User: How does a small protein hold a surface crowded with arginines, when greasy patches sit between the charges? The target is a glutathione S-transferase from Verrucomicrobiales, and the binder is a 64-residue minibinder. Here are the two sequences.
Target: MSTRTSLTLYDLPHSPYCLPIKRLLQAYEVPLEIVDVPNWDRRAVIEASGGAYYQVPMLVHDGKVICESTAESNDVARYVDKTFAGETLFPENLAGLHDILIAYLDDEVEGSTFRCTDVFYVPSIEDPVGRVMTLRHKERKFGRGCIDQWRASLADLRAGATKHFARFNAMLQHKTFLLGERPVYADFLLYGILTNYTWKGWNELPKEMSALTSWLECMRSWRA
Starting binder: MSKDYENMTLAEGAEDIAEDYQEYIFENTKNKKLRLAAYDFISSLLRAVEETSDDEKRRVRYDA

Here is the predicted structure of the unmutated complex.
């Protein structure tokens, strides 16, 4: 039987939500085409979804669009799990605990780290139109002047993020992955958040958090 | 905070209008042509602003 398959990831490279999906597909050796989507120009996603979706990540697999139905659905990750990872990333016997951990990662951990990243990301955009569109989008959500405000309080913002990192460092002194001996989706989500946080050396994990830094290095190269 | 165009430069005002327009379109339709047109319009407007002289970009409205 001859099967031709195509899998395309619409990707914002430093996104803490695209990075888990990309790492998962790489870890399971799934061939994929990557379409880089600028944060300020979602036309490729709009075109490929027929207008229905404009965010990232989005997958297109043999013509089928896979995207989030709600902000917290994890439909993209669950599709990858079912299709390519043998349903090992969302174990039923841990579902309640895993859901709580995912919510904490999305709400509290990423909620504290994105401000530490955006103060470097926004000025790094070289296209002046793209930079303005990105800045004004942030300011609509968080208030005029927010990037300058976050830059001015960066040390405090980093301290806040570090309190969350300490919890994961403590957990990982006793476990190989967050919930046991194999990674679950929450491991890939934390990987994405920390890879975003440390993007291009913009921020650093505390050196004393050796369990967390060893875990992050493991996640960068983990293979199924 | 309400928009204070009287104290914005031409560039600042155009940038705010572009963001408000984008948000309005994305809050009110999933129509492909309208969503694509929003990005085309915004890119053209902001590119035109970027190409305007520095003096004109920095001009604050005198009568507002």
């Amino acid at each position: 039987m001859s099967t031709r398959t195509s899998l395309t990831l619409y990707d914002l490279p430093h996104s803490p939500y695209c990075l888990p999906i990309k790492r998962l597909l790489q870890a399971y050796e799934v061939p994929l085409e990557i379409v880089d989507v600028p944060n300020w120009d979602r036309r490729a996603v709009i075109e490929a979804s027929g207008g229905a979706y404009y965010q990232v990540p989005m997958l297109v697999h043999d013509g089928k669009v896979i995207c989030e139905s709600t902000a917290e659905s994890n439909d993209v990750a669950r599709y990858v799990d079912k299709t390519f990872a043998g349903e090992t990333l969302f174990p039923e016997n841990l579902a309640g605990l895993h859901d709580i951990l995912i919510a904490y990662l999305d709400d509290e951990v990423e909620g504290s780290t994105f401000r530490c990243t955006d103060v470097f990301y926004v000025p790094s955009i070289e296209d002046p139109v793209g930079r303005v569109m990105t800045l004004r989008h942030k300011e609509r959500k968080f208030g005029r002047g927010c990037i300058d405000q976050w830059r001015a309080s960066l040390a405090d913002l980093r301290a806040g993020a570090t309190k969350h990192f300490a919890r994961f460092n403590a957990m990982l002194q006793h476990k190989t992955f967050l919930l046991g001996e194999r990674p679950v989706y929450a491991d890939f989500l934390l990987y994405g958040i920390l890879t975003n946080y440390t993007w291009k050396g913009w921020n650093e994990l505390p050196k004393e958090m050796s369990a967390l830094t060893s875990w992050l290095e493991c996640m960068r190269s983990w293979r199924a | 905070m309400s928009k204070d165009y009287e104290n914005m430069t031409l560039a600042e005002g155009a940038e705010d209008i572009a963001e408000d327009y984008q948000e309005y379109i994305f809050e009110n339709t999933k129509n492909k042509k309208l969503r694509l047109a929003a990005y085309d319009f915004i890119s053209s407007l902001l590119r035109a602003v970027e190409e305007t002289s520095d003096d004109e970009k920095r001009r604050v409205r005198y009568d507002a």

Reply: The site asks for two things at once. The target's Arg42, Arg43, Arg136, Arg140 and Arg144 call for acids, while its Ile46, Val129, Val132 and Met133 call for nonpolar side chains. Glu47 adds a negative spot, and Gly50 and Gly51 offer exposed backbone.

The starting binder answers with two helices. On helix 1, Glu15, Asp16 and Asp20 form salt bridges with the target's arginines, and Phe26 rests against target Ile46 and Tyr54. On helix 2, Lys32 pairs with target Glu47, Leu36 and Tyr39 cover the Arg43 and Ile46 area, and Leu46 reaches Val129 and Met133.

All outcomes here are computational predictions, not measurements: the structures are modelled, and each binding effect is judged in silico by a model's interface score.

User: The first round is Asp63Arg, in the loop at the binder's tail. What happens?

Reply: It is inferior by the score, so the starting design remains the running best. Asp63 has no lasting contact with the target, and the model finds no dependable placement for the mutant. The contacts therefore don't explain the drop. At most, another positive charge seems a poor match for an arginine-rich surface.

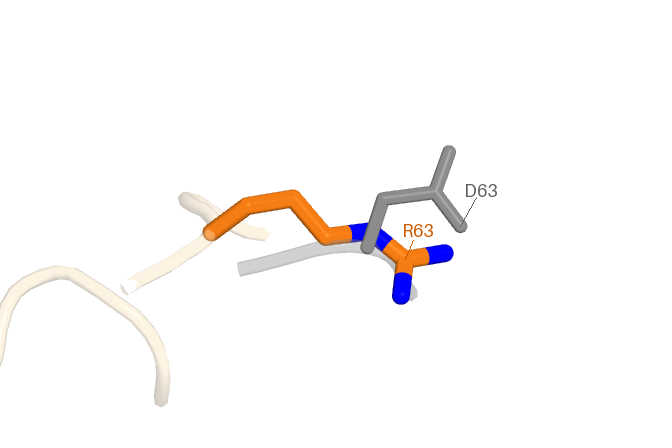
Close-up of Asp63Arg laid onto the earlier design's pose, old side chain gray and new one orange; target residues would be blue, but none is close enough to be drawn. Dashes in these pictures mark polar contacts in a single prediction; only those that persist from model to model count as bonds in the text.

User: Next, Glu12Pro + Lys32His, the first in helix 1 and the second in helix 2.

Reply: By the score this pair is inferior, and neither mutation is kept. Glu12 only grazes target Arg136, whereas Lys32 pairs with Glu47 and lies along Gly50 and Gly51. Again the model gives no reliable pose, so the new contacts can't be read. Proline generally disturbs a helix, which may matter here, but the round doesn't separate the two mutations.

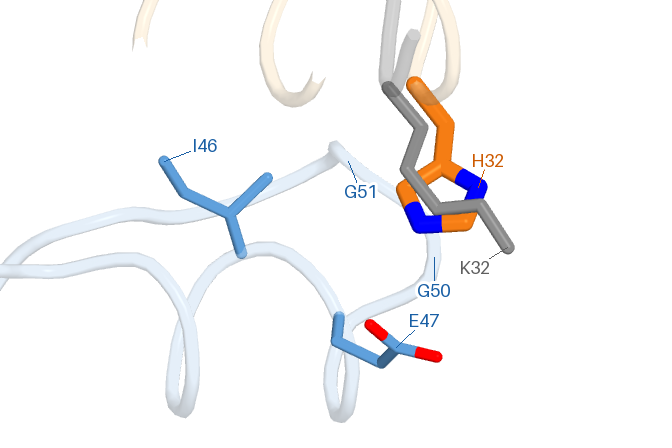
Close-up of Lys32His with target residues Ile46, Glu47, Gly50 and Gly51.

User: What about Leu46Phe alone, on helix 2?

Reply: This one is superior by the score and becomes the running best. Leu46 touches the target's Val129 and Met133; Phe46 keeps Met133 and adds Val132 and Arg136, giving up Val129. The larger aromatic ring probably suits this mix of nonpolar surface and arginine. Nearby, Asp16 now pairs with Arg140 instead of Arg144, while Glu15 loses Val132 and Tyr39 loses Met133.

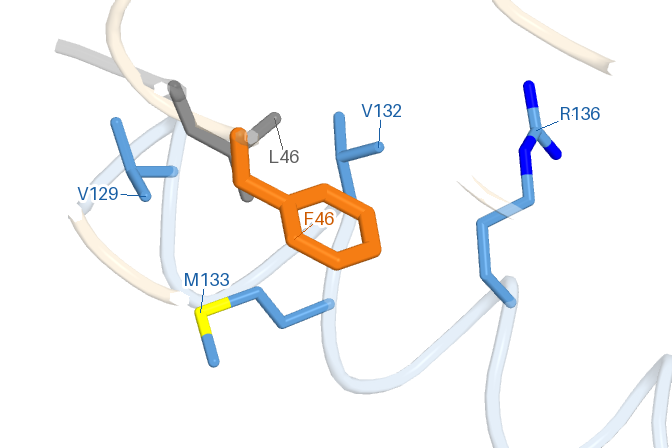
Close-up of Leu46Phe with target residues Val129, Val132, Met133 and Arg136.

User: With Phe46 in place, try Asp20Glu + Lys32Leu.

Reply: The score calls it level, so the running best stands. Glu20 keeps the salt bridge to target Arg140, as expected for another acid. Leu32 still covers Gly50 and Gly51 and gains Ile46, though Arg35 loses its contact with Tyr54. A nonpolar residue at 32 seems tolerable in this pairing, perhaps because Ile46 is nonpolar too.

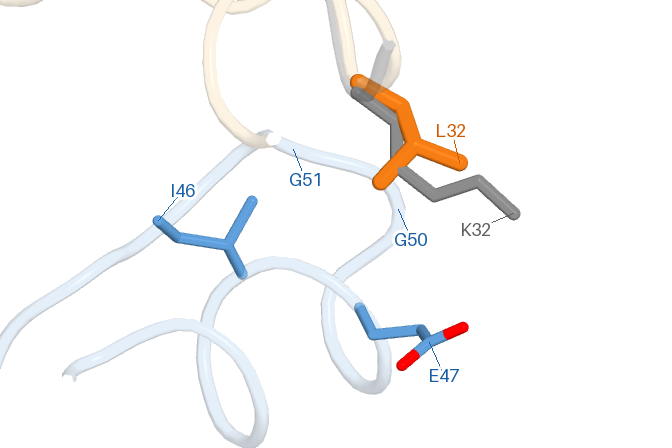
Close-up of Lys32Leu with target residues Ile46, Glu47, Gly50 and Gly51.

User: And Lys32Arg + Glu50Asp, both on helix 2?

Reply: Inferior by the score, so both are dropped. Arg32 retains the positive charge and the contacts with target Gly50 and Gly51. Asp50 keeps Val129 but loses Pro128, which may reflect its shorter side chain. That is the only visible loss, and the round can't show which mutation is responsible.

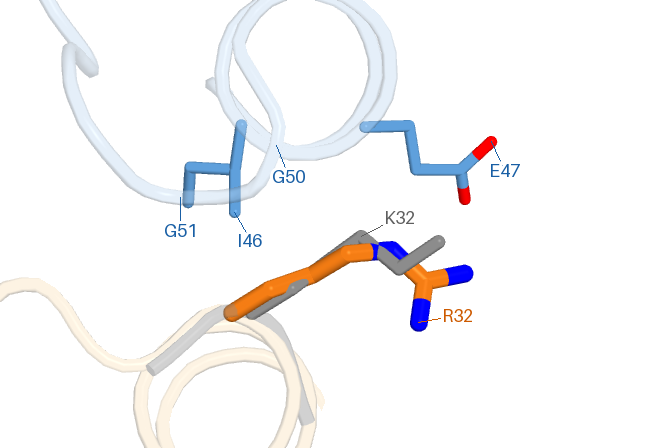
Close-up of Lys32Arg with target residues Ile46, Glu47, Gly50 and Gly51.

User: Now a triple: Asp16Glu + Phe26Leu on helix 1, with Ile42Tyr on helix 2.

Reply: Together they are superior by the score, and all three carry forward. Glu16 holds the salt bridge to target Arg140. Leu26 stays against Tyr54 but gives up Ile46. The clearest gain is at 42, where Ile only brushes Met133 and Tyr both rests against it and hydrogen-bonds to its backbone. A side chain with both a ring and a polar group plausibly helps there, though the three aren't tested apart. Glu19 also gains a hydrogen bond to the backbone of His137, and Lys32 a contact with Glu47.

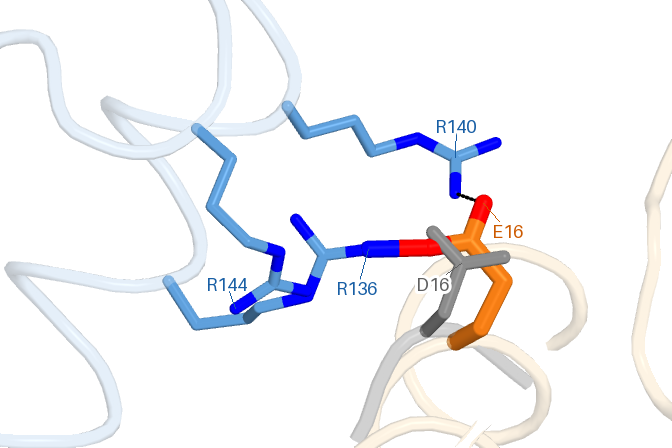
Close-up of Asp16Glu with target residues Arg136, Arg140 and Arg144.

User: On that new background, Leu36Ile + Arg47Lys, both on helix 2?

Reply: No real change by the score, and the running best stays put. Ile36 keeps target Arg43 and Ile46 and adds Glu47; Lys47 still lies against Val129. Both swaps preserve the type of side chain, which likely explains the tie. Glu12 also picks up a contact with Arg144.

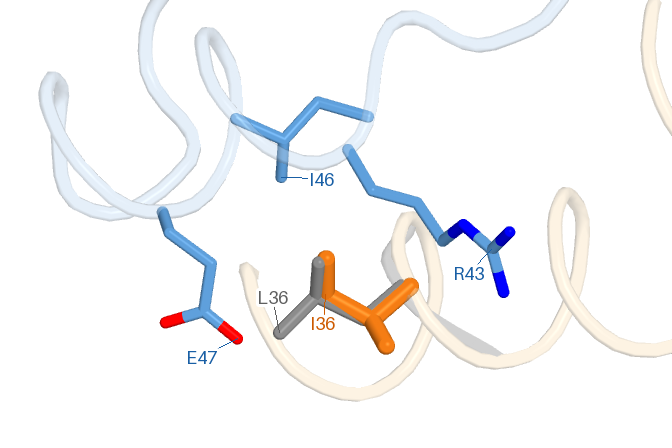
Close-up of Leu36Ile with target residues Arg43, Ile46 and Glu47.

User: Then Glu19Phe + Ser44Glu + Tyr62Lys?

Reply: Level again by the score, so none is adopted. Glu19 hydrogen-bonds to target His137, at both its side chain and its backbone, and touches Arg140. Phe19 loses those bonds but lies against Arg136, His137 and Arg140. Polar contacts appear to be traded for a broader nonpolar one. Positions 44 and 62 have no lasting contact before or after.

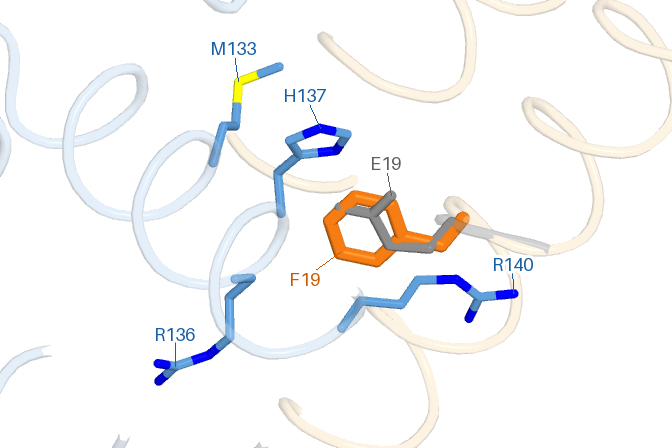
Close-up of Glu19Phe with target residues Met133, Arg136, His137 and Arg140.

User: The same position with a different side chain: Glu19Met, joined by Tyr21Val on helix 1.

Reply: Superior by the score, and both mutations join the running best. Met19 also gives up the hydrogen bonds to target His137, and it rests against Arg136 and Arg140. Nonpolar contact with the arginines' long side chains may compensate, but Phe19 has that too, so the contacts don't show why this pair fares better. Residue 21 doesn't lastingly touch the target in either form, and Lys32 no longer lies against Glu47.

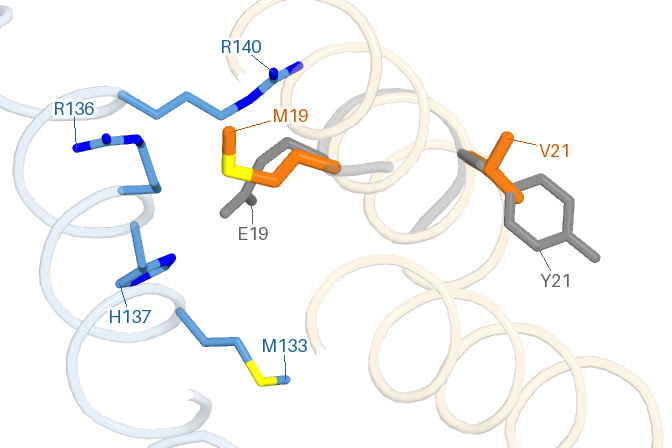
Close-up of Glu19Met and Tyr21Val with target residues Met133, Arg136, His137 and Arg140.

User: Leu26Glu + Lys32Tyr comes next, one on each helix.

Reply: It is far inferior by the score, and the running best is unchanged. Glu26 still sits against target Tyr54, but with a charge where Leu is nonpolar. Tyr32 loses the salt bridge with Glu47 and the contact with Gly51, keeping Gly50 and touching Glu47. Both changes look unfavorable in charge or polarity, and the size of the drop can't be divided between them.

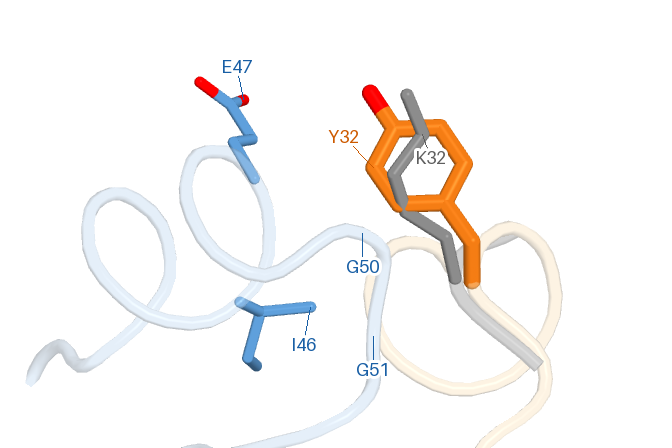
Close-up of Lys32Tyr with target residues Ile46, Glu47, Gly50 and Gly51.

User: Leu36Ile on its own, then?

Reply: By the score it is a tie, and Leu36 stays. Both side chains touch target Arg43, Ile46 and Glu47, and they are equal in size and nonpolar, so little difference is expected. Lys32 regains its contact with Glu47, without a visible benefit.

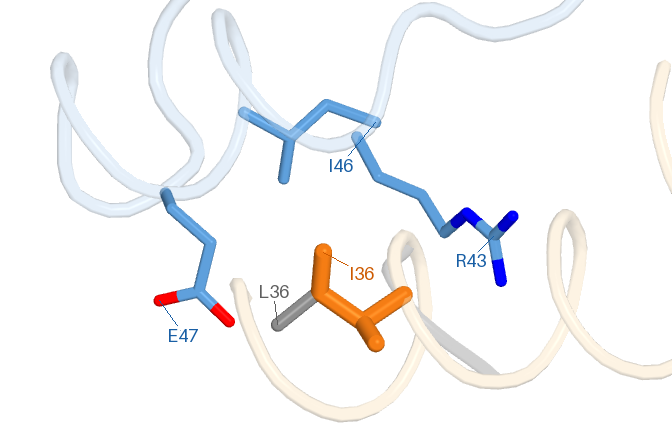
Close-up of Leu36Ile with target residues Arg43, Ile46 and Glu47.

User: What of three on helix 2: Leu36Ala + Tyr42Arg + Phe46Leu?

Reply: The score puts this triple level with the running best, which is retained. Ala36, being smaller, only grazes target Arg43 and Ile46. Arg42 still touches Met133 and hydrogen-bonds to its backbone. Leu46 returns to Val129 and Met133, losing Val132 and Arg136. Elsewhere, Glu16 gains a salt bridge with Arg136 while Glu15 loses its own. These gains and losses may offset one another, so the tie doesn't show that any single change is harmless.

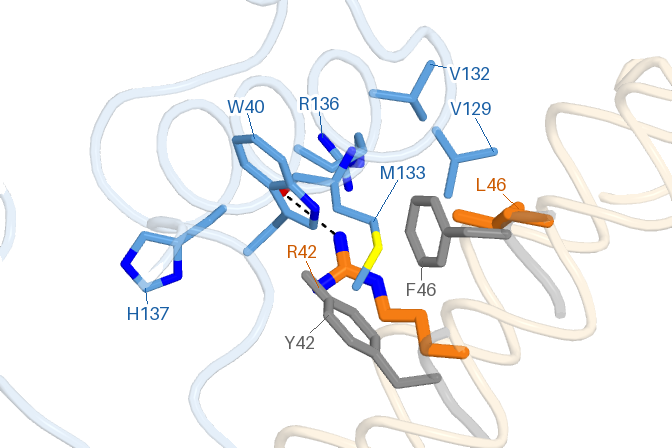
Close-up of Phe46Leu and Tyr42Arg with target residues Trp40, Val129, Val132, Met133, Arg136 and His137.

User: Asp20Ile + Arg35Gln + Tyr39Trp?

Reply: Neither better nor worse by the score, so nothing is carried forward. Ile20 loses the salt bridge to target Arg140. Gln35 keeps its hydrogen bond to the backbone of Gly51 but loses Tyr54. Trp39 keeps Tyr39's contacts and adds Trp40, including a hydrogen bond to its backbone. The larger aromatic may be offsetting losses elsewhere, but the round doesn't isolate it.

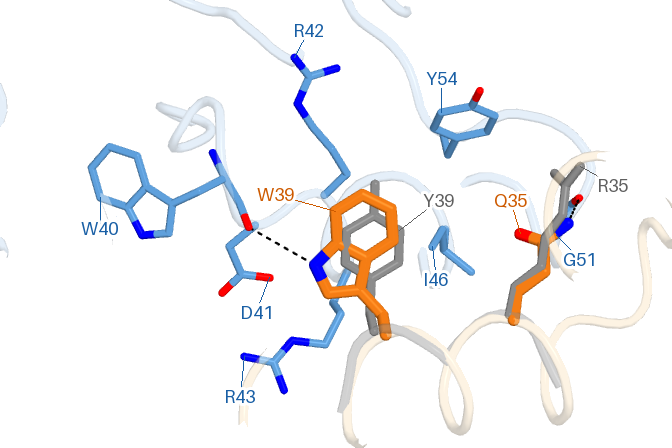
Close-up of Tyr39Trp and Arg35Gln with target residues Trp40, Asp41, Arg42, Arg43, Ile46, Gly51 and Tyr54.

User: And Lys3Gln + Asp20Trp?

Reply: Level by the score, with the running best unchanged. Gln3 removes a positive charge that sits near target Arg140, which should ease repulsion. Trp20, however, gives up Asp20's salt bridge to that same arginine and merely grazes it. One effect may cancel the other.

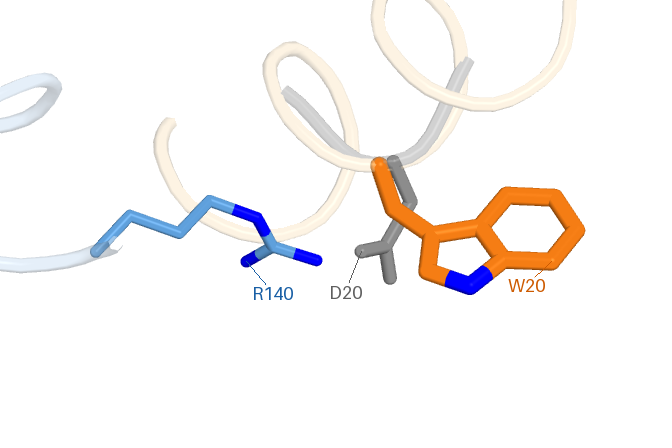
Close-up of Asp20Trp with target residue Arg140.

User: Tyr39His + Ser43Ile, both on helix 2?

Reply: The pair is superior by the score and is carried forward. His39 keeps target Asp41, Arg42, Arg43 and Ile46 and adds a hydrogen bond to the backbone of Arg42. Ser43 has only slight contacts, whereas Ile43 rests firmly against Asp41, Arg43 and Met133. The larger nonpolar side chain probably helps beside Met133, but the two mutations share the credit. Arg35 also gains a contact with Gly51.

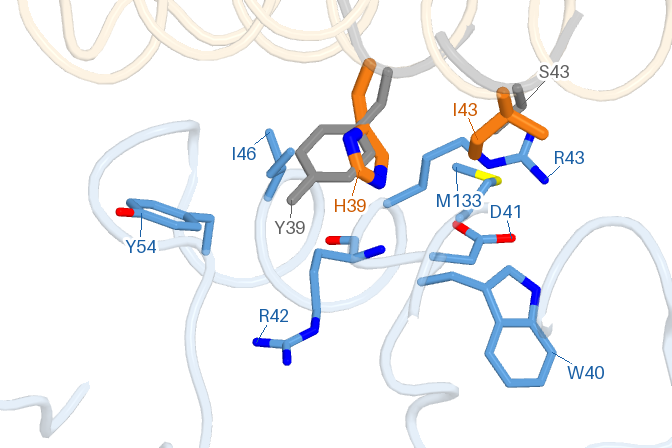
Close-up of Tyr39His and Ser43Ile with target residues Trp40, Asp41, Arg42, Arg43, Ile46, Tyr54 and Met133.

User: Where does that leave the design?

Reply: This last running best is the best overall, and far superior to the start by the score. It carries Asp16Glu, Glu19Met, Tyr21Val, Phe26Leu, Tyr39His, Ile42Tyr, Ser43Ile and Leu46Phe. The model is confident of its interface, though real binding remains unknown.
Final binder: MSKDYENMTLAEGAEEIAMDVQEYILENTKNKKLRLAAHDFYISLFRAVEETSDDEKRRVRYDA

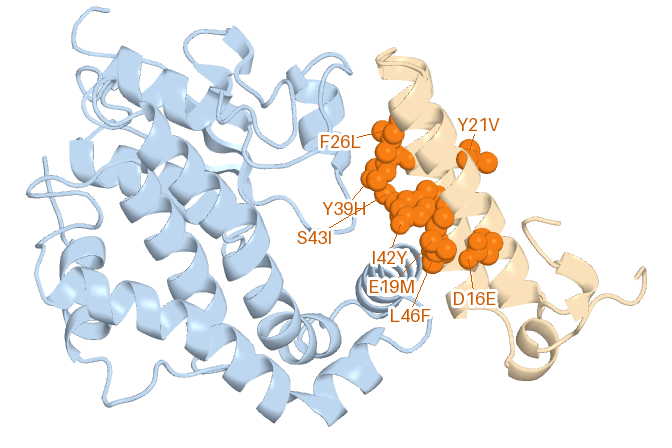
The whole final complex, target pale blue and binder pale orange, with the side chains that differ from the start as orange spheres.

User: So what does this target want from a binder?

Reply: The predictions favor nonpolar bulk around target Met133. Phe46 has the firmest support, since it improves the score alone; Tyr42 and Ile43 arrive in favorable groups. Position 36 accepts Leu or Ile equally, and its Ala variant is tested only in company.

Toward the arginines, acids at 15, 16, 20 and 40 supply matching charge. Yet both rounds that remove Asp20's salt bridge come out level, so that bridge doesn't look essential. At 19, Met is favored alongside Tyr21Val, even without an acid's hydrogen bonds.

At the other end, His39 and Arg35 combine side-chain contacts with hydrogen bonds to the target's backbone. Lys32 suits Glu47 and the glycines; Leu is tolerated there in one pairing, while His, Arg and Tyr appear only in rounds that score worse, each with a partner that may share the blame.

The predictions advise caution with a charge at 26 against Tyr54, with proline inside helix 1, with shortening Glu50, and with added positive charge at 63. Only the last is tested alone, and its contacts leave the reason open.